Antibody variants against a PemK/MazF family toxin

The antibody covers a surface of strands and loops on a PemK/MazF family toxin, part of a type II toxin-antitoxin system from Actinomycetota. Arginines and threonines lie there among nonpolar side chains. All structures and binding outcomes below are computed rather than measured, with variants compared by how a model scores the interface.

Target sequence: MVGDERTANSRLAERGGWRLVARGEIWWSDDEVLGRRPVLVLSRDAVLPALQRPLVAPLTTRIRDLPTEVVVDVDDGLPQPCVVSLDNVQPLSIALLVERITALSPERMAAVCRALGVATSC

Starting Fv: VH: QVQLVQSGAEVKKPGSSVKVSCKASGYDSDVNWIHWVRQAPGQGLEWMGEIYIFYGKADYNQRFKGRVTITADESTSTAYMELSSLRSEDTAVYYCARMYRDLVERSDIWGQGTLVTVSS VL: DIVMTQTPLSLSVTPGQPASISCRSSQSLVDSFGITRLHWYLQKPGQSPQLLIYEASNRASGVPDRFSGSGSGTDFTLKISRVEAEDVGVYYCMQFFSSSPTFGQGTKLEIK

Predicted structure:
Amino acid sequence: MVGDERTANSRLAERGGWRLVARGEIWWSDDEVLGRRPVLVLSRDAVLPALQRPLVAPLTTRIRDLPTEVVVDVDDGLPQPCVVSLDNVQPLSIALLVERITALSPERMAAVCRALGVATSC
Amino acid sequence: QVQLVQSGAEVKKPGSSVKVSCKASGYDSDVNWIHWVRQAPGQGLEWMGEIYIFYGKADYNQRFKGRVTITADESTSTAYMELSSLRSEDTAVYYCARMYRDLVERSDIWGQGTLVTVSS
Amino acid sequence: DIVMTQTPLSLSVTPGQPASISCRSSQSLVDSFGITRLHWYLQKPGQSPQLLIYEASNRASGVPDRFSGSGSGTDFTLKISRVEAEDVGVYYCMQFFSSSPTFGQGTKLEIK
């Protein structure tokens, strides 16, 4: 029964803005350097509860068709087509992840991993 | 610190071509896109196109359709802009630049400019 | 193409006094992430352009705090709170909303 787990999570969210961040989620960030923009959480779930600065990849509306870009769109839960930029992976303070937008499918995350491999020559 | 150093001034006849080089030197993990912008005497700035040096992906202003070719040599961190079928109105200073980026520190780096004079 | 219109095209300012330059775009410059793709440049005499303000209101690195940008949508303003001699040059607004950036005509600032 899925309801009990959802109910507990709902009560936690009601109580005060704890953010449950997971790998593959896209969040609005509020960073001075990046500006207000979506970022994709890359750090693995096992460490996320303890990480202060998870690895993220920023999204941008400027699609350049690079092998280090992954296109995401309305089918992924974004308002319009844009890209995840793996050339710009960086640590970001978890406190700056202000609002969850969506979570990417396993197929999209596989594409993200391939693009990250290109970006890092792995 | 990163610098963009351009090739020297050129004098060309109408109908010929010019190729201007732009070499990125110094450390810069952020030199990804080189833009080309021109400025005719007494006029404003006009964007011509861009290239991502390390992948060679070029994009163009459609107003120069068929006349401009932007290329790069990854091994020397050098971008090139070639403008063909030159006309007298192509007389301008041609700049290369790493312009504003929305994903990193917001700063620009511009070359010194290359004067191209087209006259008979 | 997105047309960028600056006013005034020229202004002459007594040192220490404020200056204001307006820029209007032919369409909204706010992208789907809510980012305003409007930027301001200064070209000092004999020099290459330099970025002053990015995304309408953010000062570029090293730009003095007497420069500020404001506006949204289609109407933008660059202000200099106290003009100094080193501020002489031509100011351009530029949109990078579309895949083809375009500049305003420029505003020449002079000291009187």

Antibody residues carry H: for the heavy chain or L: for the light chain, and target residues have no prefix. Numbering is sequential along each chain. Each variant is made from the working design, the best so far, and compared with it.

1. L:I35D is predicted to impair binding severely. In CDR-L1, L:Ile35 rests against Arg37, and with aspartate there the complex has no reliable pose. An acid beside an arginine sounds attractive, but arginine also has a hydrocarbon stem, and nonpolar contact is probably what this position supplies.

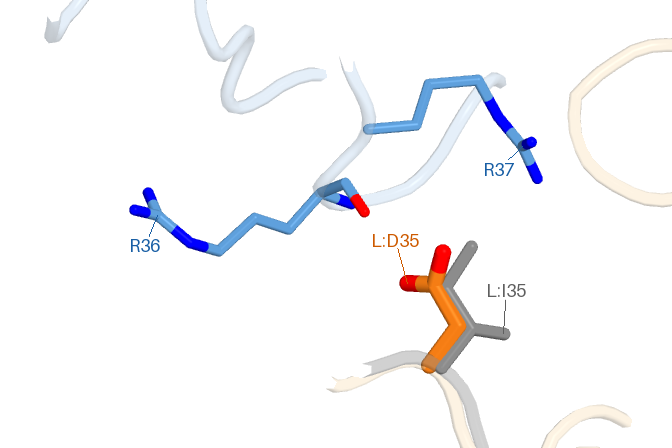
L:I35D is laid onto the earlier design's pose near Arg36 and Arg37, with the old side chain gray, the new one orange and target residues blue. The close-ups each come from a single predicted structure, whose polar contacts are dashed; a bond that most other predictions lack is treated as absent in the text.

2. H:Y52E together with L:F33V is far inferior by the score. H:Tyr52 in CDR-H2 lies against Leu66 and hydrogen-bonds to Asp87, while L:Phe33 in CDR-L1 nestles among Trp28, Pro38, Leu59, Thr60, Thr61 and Cys82. The variant cannot be placed with confidence. Valine may underfill its site and glutamate may repel Asp87, but their effects cannot be separated.

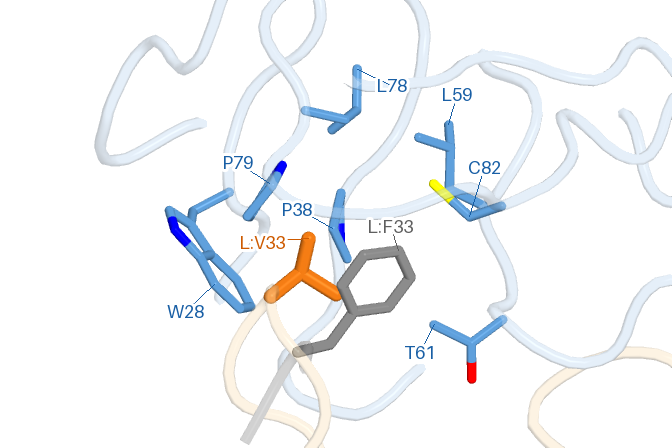
L:F33V is shown with Trp28, Pro38, Leu59, Thr61 and Cys82.

3. With L:S32E, predicted binding is greatly impaired. L:Ser32 of CDR-L1 touches Gln80, whereas the glutamate variant finds no convincing arrangement on the target. This spot may accommodate a charge poorly.

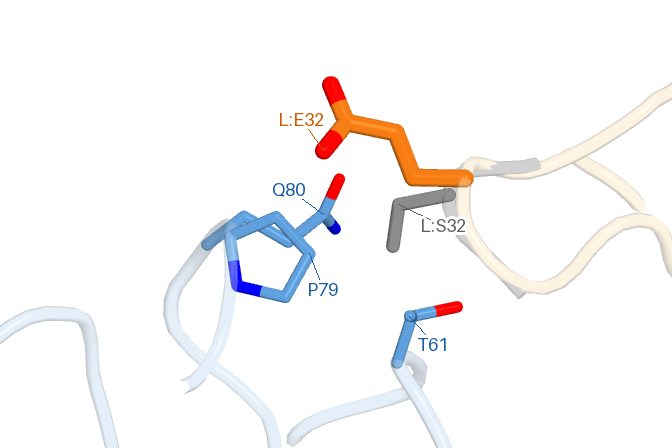
L:S32E appears beside Thr61, Pro79 and Gln80.

4. The CDR-L3 replacement L:S99G is inferior by the score. L:Ser99 only grazes Arg62, and the variant's pose is uncertain, so contacts explain little. Glycine might make the loop too flexible.

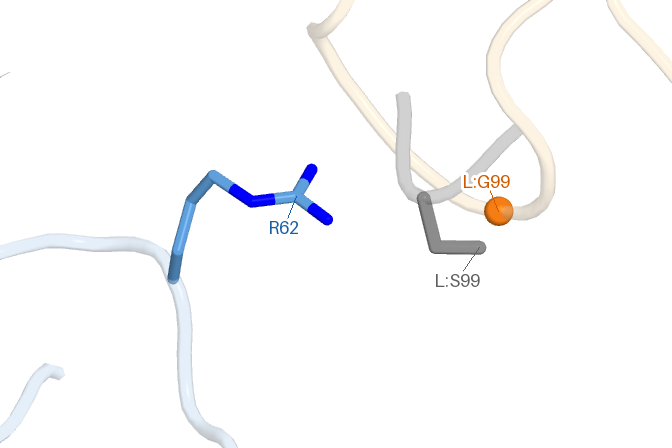
L:S99G is drawn next to Arg62.

5. H:L103P is predicted to impair binding sharply. From CDR-H3, H:Leu103 presses against Arg37, Pro58 and Asn88, and no dependable pose emerges with proline. Proline reaches less far and restricts the backbone, so it could both remove packing and distort the loop.

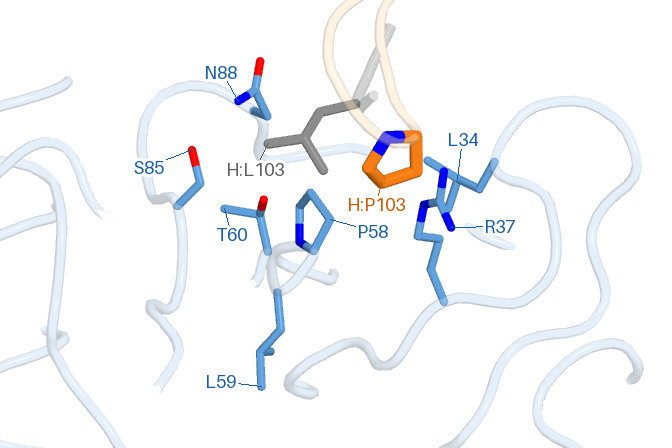
H:L103P is seen among Arg37, Pro58, Thr60 and Asn88.

6. By the score, H:Y55F is inferior to the working design. H:Tyr55 in CDR-H2 leans on Pro67 and Thr68. Phenylalanine keeps the ring, yet the antibody's placement becomes uncertain, which suggests a polar role for the hydroxyl, perhaps toward nearby Asp87.

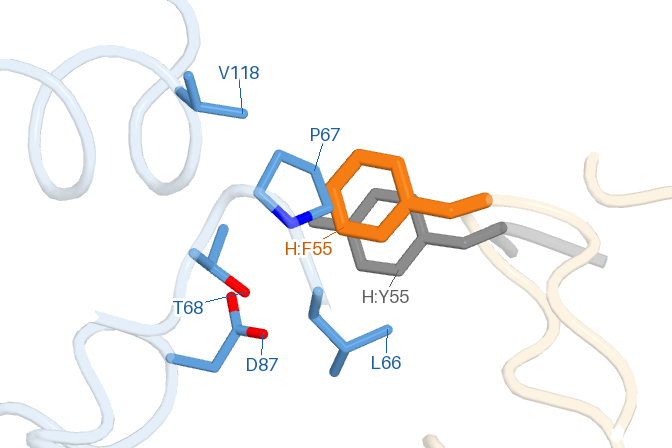
H:Y55F is shown near Leu66, Pro67, Thr68 and Asp87.

7. H:E105V, in CDR-H3, proves far inferior by the score. H:Glu105 makes no persistent contact with the target, and the valine variant has no trustworthy pose. The contacts do not explain this result.

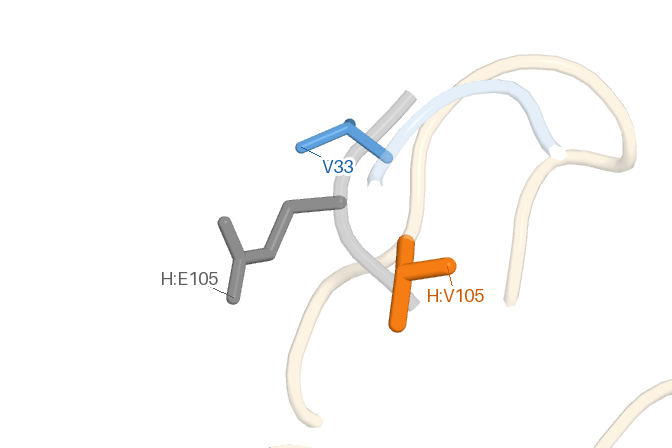
H:E105V is drawn with Val33.

8. L:F96D is predicted to improve binding, and it enters the working design. L:Phe96 in CDR-L3 lies against Arg62 and makes a backbone hydrogen bond to it. Aspartate keeps that bond but gives up the packing, and the backbone bond from L:Ser98 to Arg62 also goes. A negative charge near Arg62 and Arg64 plausibly outweighs those losses.

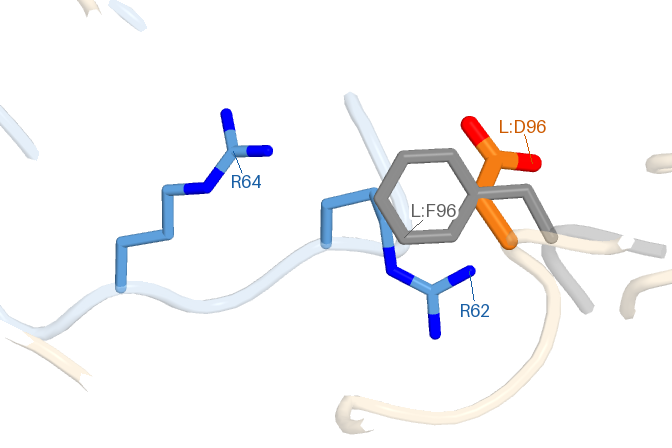
L:F96D appears alongside Arg62 and Arg64.

9. L:D31S is predicted to impair binding heavily. L:Asp31 in CDR-L1 sits against Thr61 and hydrogen-bonds to it, while the serine variant lacks a well-defined pose. Serine can form hydrogen bonds too, but it probably lacks the reach or charge needed here.

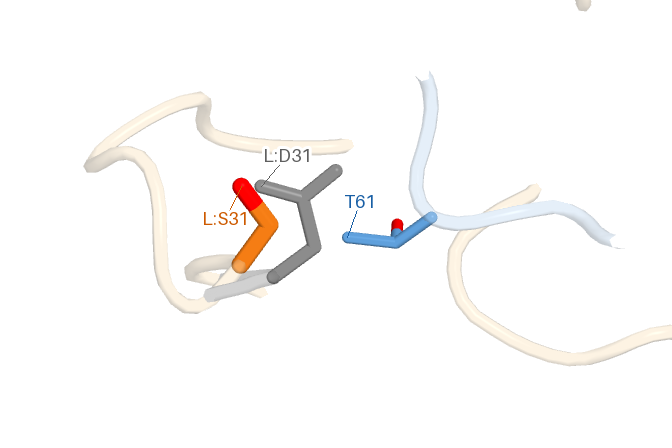
L:D31S is shown beside Thr61.

10. The CDR-L1 pair L:S32M and L:R37H is superior by the score, and both replacements are carried forward. Where serine meets only Gln80, L:Met32 spreads across Thr61, Pro79, Gln80 and Cys82. L:Arg37 hydrogen-bonds to Thr61 but holds a positive charge close to the target's Arg37 and Arg62, whereas L:His37 merely brushes Thr61. The gain could come from broader packing, reduced repulsion or both.

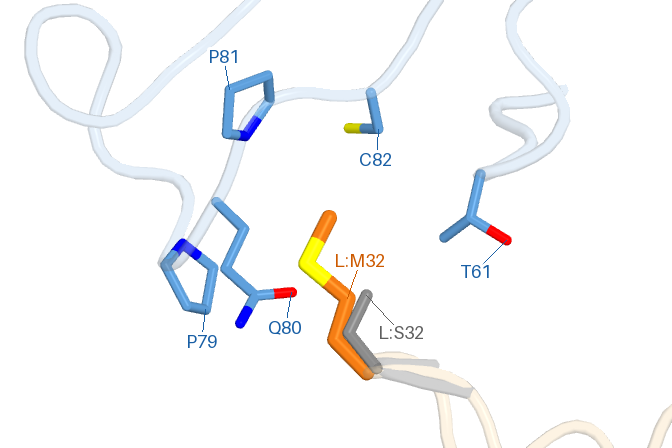
L:S32M is seen with Thr61, Pro79, Gln80, Pro81 and Cys82.

11. H:R101D is predicted to improve binding and joins the working design. In CDR-H3, H:Arg101 puts a positive charge near Arg64, while H:Asp101 forms a salt bridge with that same residue. Turning repulsion into attraction is the likely explanation.

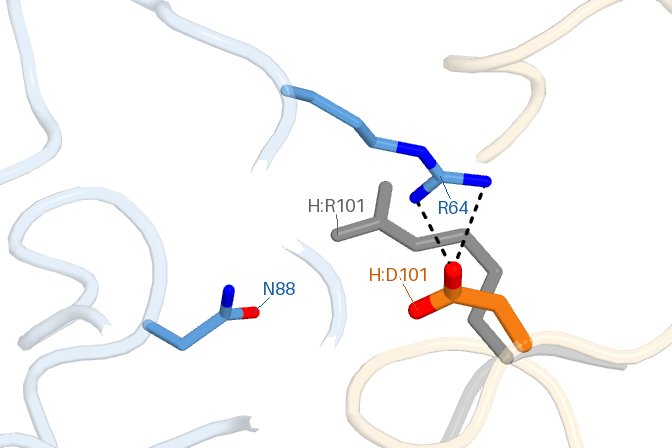
H:R101D is drawn near Arg64 and Asn88.

12. The score rates L:M32R far inferior. Arginine still contacts Pro79 and Gln80 and adds a backbone hydrogen bond to Gln80, but it loses methionine's packing against Thr61 and Cys82. Elsewhere, L:Phe33 picks up Pro79 and H:Leu103 parts from Asn88. Taken with the glutamate variant, this suggests that neither charge suits the position.

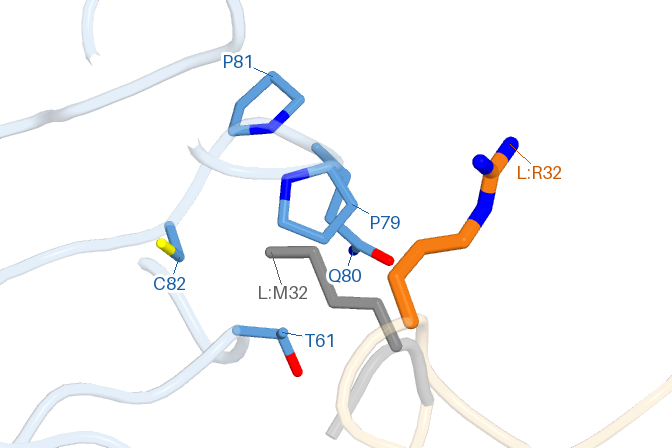
L:M32R appears among Thr61, Pro79, Gln80 and Cys82.

13. L:F33I greatly impairs predicted binding. Isoleucine retains the contacts with Trp28, Pro38, Leu59 and Thr61, but not those with Thr60 and Cys82. Hydrophobicity alone seems insufficient, since a branched side chain probably cannot fill the space as the broad, flat ring does.

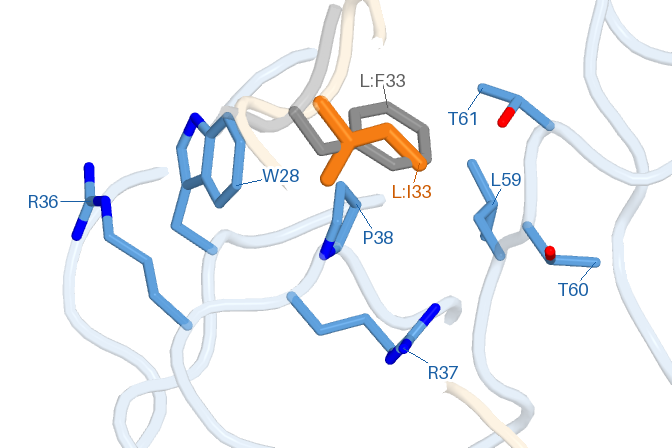
L:F33I is shown with Trp28, Pro38, Leu59, Thr60 and Thr61.

14. Combining H:D102G with L:D31S gives a variant far inferior by the score. In CDR-H3, glycine keeps the backbone hydrogen bond to Arg37 but loses aspartate's salt bridge to it and hydrogen bond to Thr60. L:Ser31 hardly reaches Thr61. The bridge from H:Asp101 to Arg64 and the contact of L:Phe33 with Thr60 also disappear. New packing of H:Val104 against Asn88 and a backbone bond from L:Ser99 to Arg62 evidently do not compensate. Because L:D31S is damaging alone, the glycine's share is unclear.

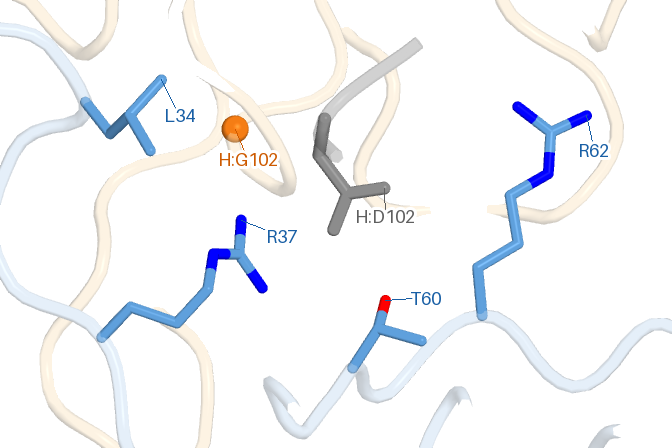
H:D102G is seen near Leu34, Arg37, Thr60 and Arg62.

15. L:F33S is predicted to impair binding by a wide margin. Serine trades all the ring's packing for a hydrogen bond to the backbone of Arg36, and the bonds from H:Asp102 to Thr60 and from L:Asp31 to Thr61 are lost. Meanwhile H:Asp101 gains a salt bridge with Arg62, and L:Met32 gains contact with Pro38 and a backbone bond to Gln80. The ring may therefore hold neighboring contacts in register as well as fill its own site.

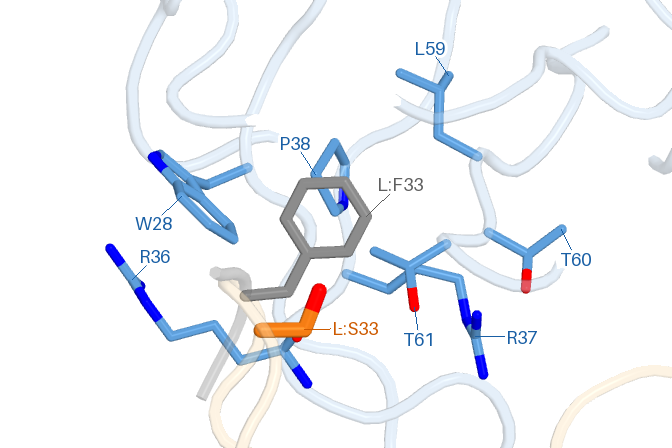
L:F33S is drawn with Trp28, Arg36, Pro38, Leu59 and Thr61.

16. H:K57I paired with L:D31S is inferior by the score. In CDR-H2, isoleucine keeps lysine's contact with Leu66 and adds Pro67, but forfeits the hydrogen bond to the Arg64 backbone. L:Ser31 touches Thr61 without aspartate's hydrogen bond, and H:Leu103 loses Asn88. The missing hydrogen bonds may account for the decline, although the effect of H:K57I alone is unknown.

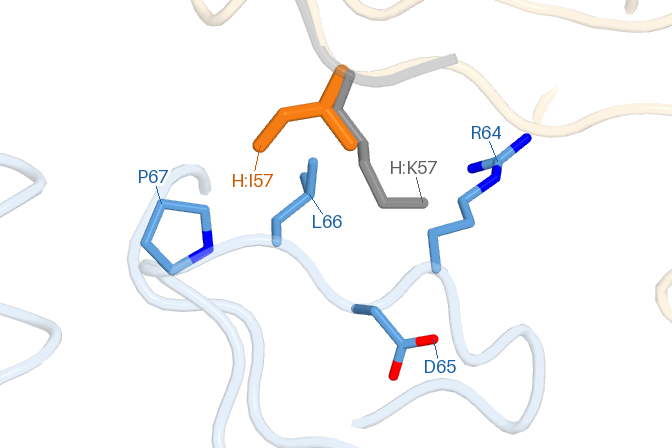
H:K57I appears beside Arg64, Asp65, Leu66 and Pro67.

The best design overall is variant 11, which carries L:F96D, L:S32M, L:R37H and H:R101D. It is far superior to the start by the score, and its interface is predicted with confidence. In this model L:Asp96 forms a salt bridge with Arg62, and H:Tyr55 hydrogen-bonds to Asp87.

Final Fv: VH: QVQLVQSGAEVKKPGSSVKVSCKASGYDSDVNWIHWVRQAPGQGLEWMGEIYIFYGKADYNQRFKGRVTITADESTSTAYMELSSLRSEDTAVYYCARMYDDLVERSDIWGQGTLVTVSS VL: DIVMTQTPLSLSVTPGQPASISCRSSQSLVDMFGITHLHWYLQKPGQSPQLLIYEASNRASGVPDRFSGSGSGTDFTLKISRVEAEDVGVYYCMQDFSSSPTFGQGTKLEIK

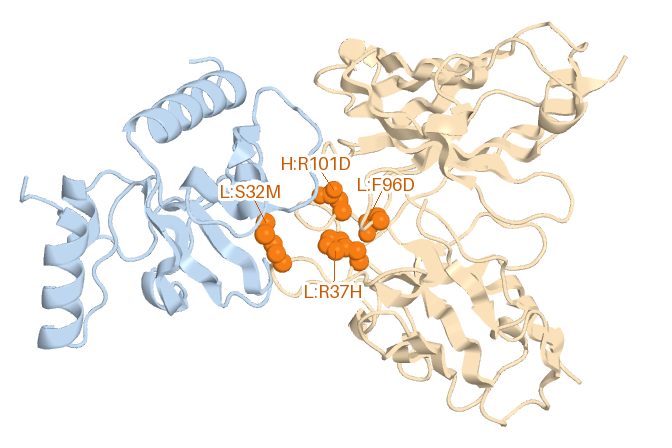
The whole final complex is shown with the target pale blue, the antibody pale orange and the side chains that differ from the start as orange spheres.

The predictions favor a binder that meets the target's arginines with well-placed acids: H:Asp102 for Arg37, L:Asp96 for Arg62, and H:Glu50 and H:Asp101 for Arg64. They also favor the aromatic ring of L:Phe33 among Trp28, Pro38 and Leu59, with L:Asp31 hydrogen-bonding to Thr61. Nonpolar side chains suit L:Ile35 and H:Leu103, both against Arg37, while H:Trp33, H:Tyr52 and H:Tyr55 cover the loop around Leu66, the tyrosines also bonding to Asp87. L:Met32 and L:His37 are favored as a pair.

The same predictions argue against a charge at L:32, a smaller nonaromatic side chain at L:33, serine at L:31, proline at H:103, and a positive charge at H:101. They also favor keeping H:Glu105 and L:Ser99, however little these touch the target. An acid is not favored merely because an arginine is near: at L:35, the preference is for nonpolar packing.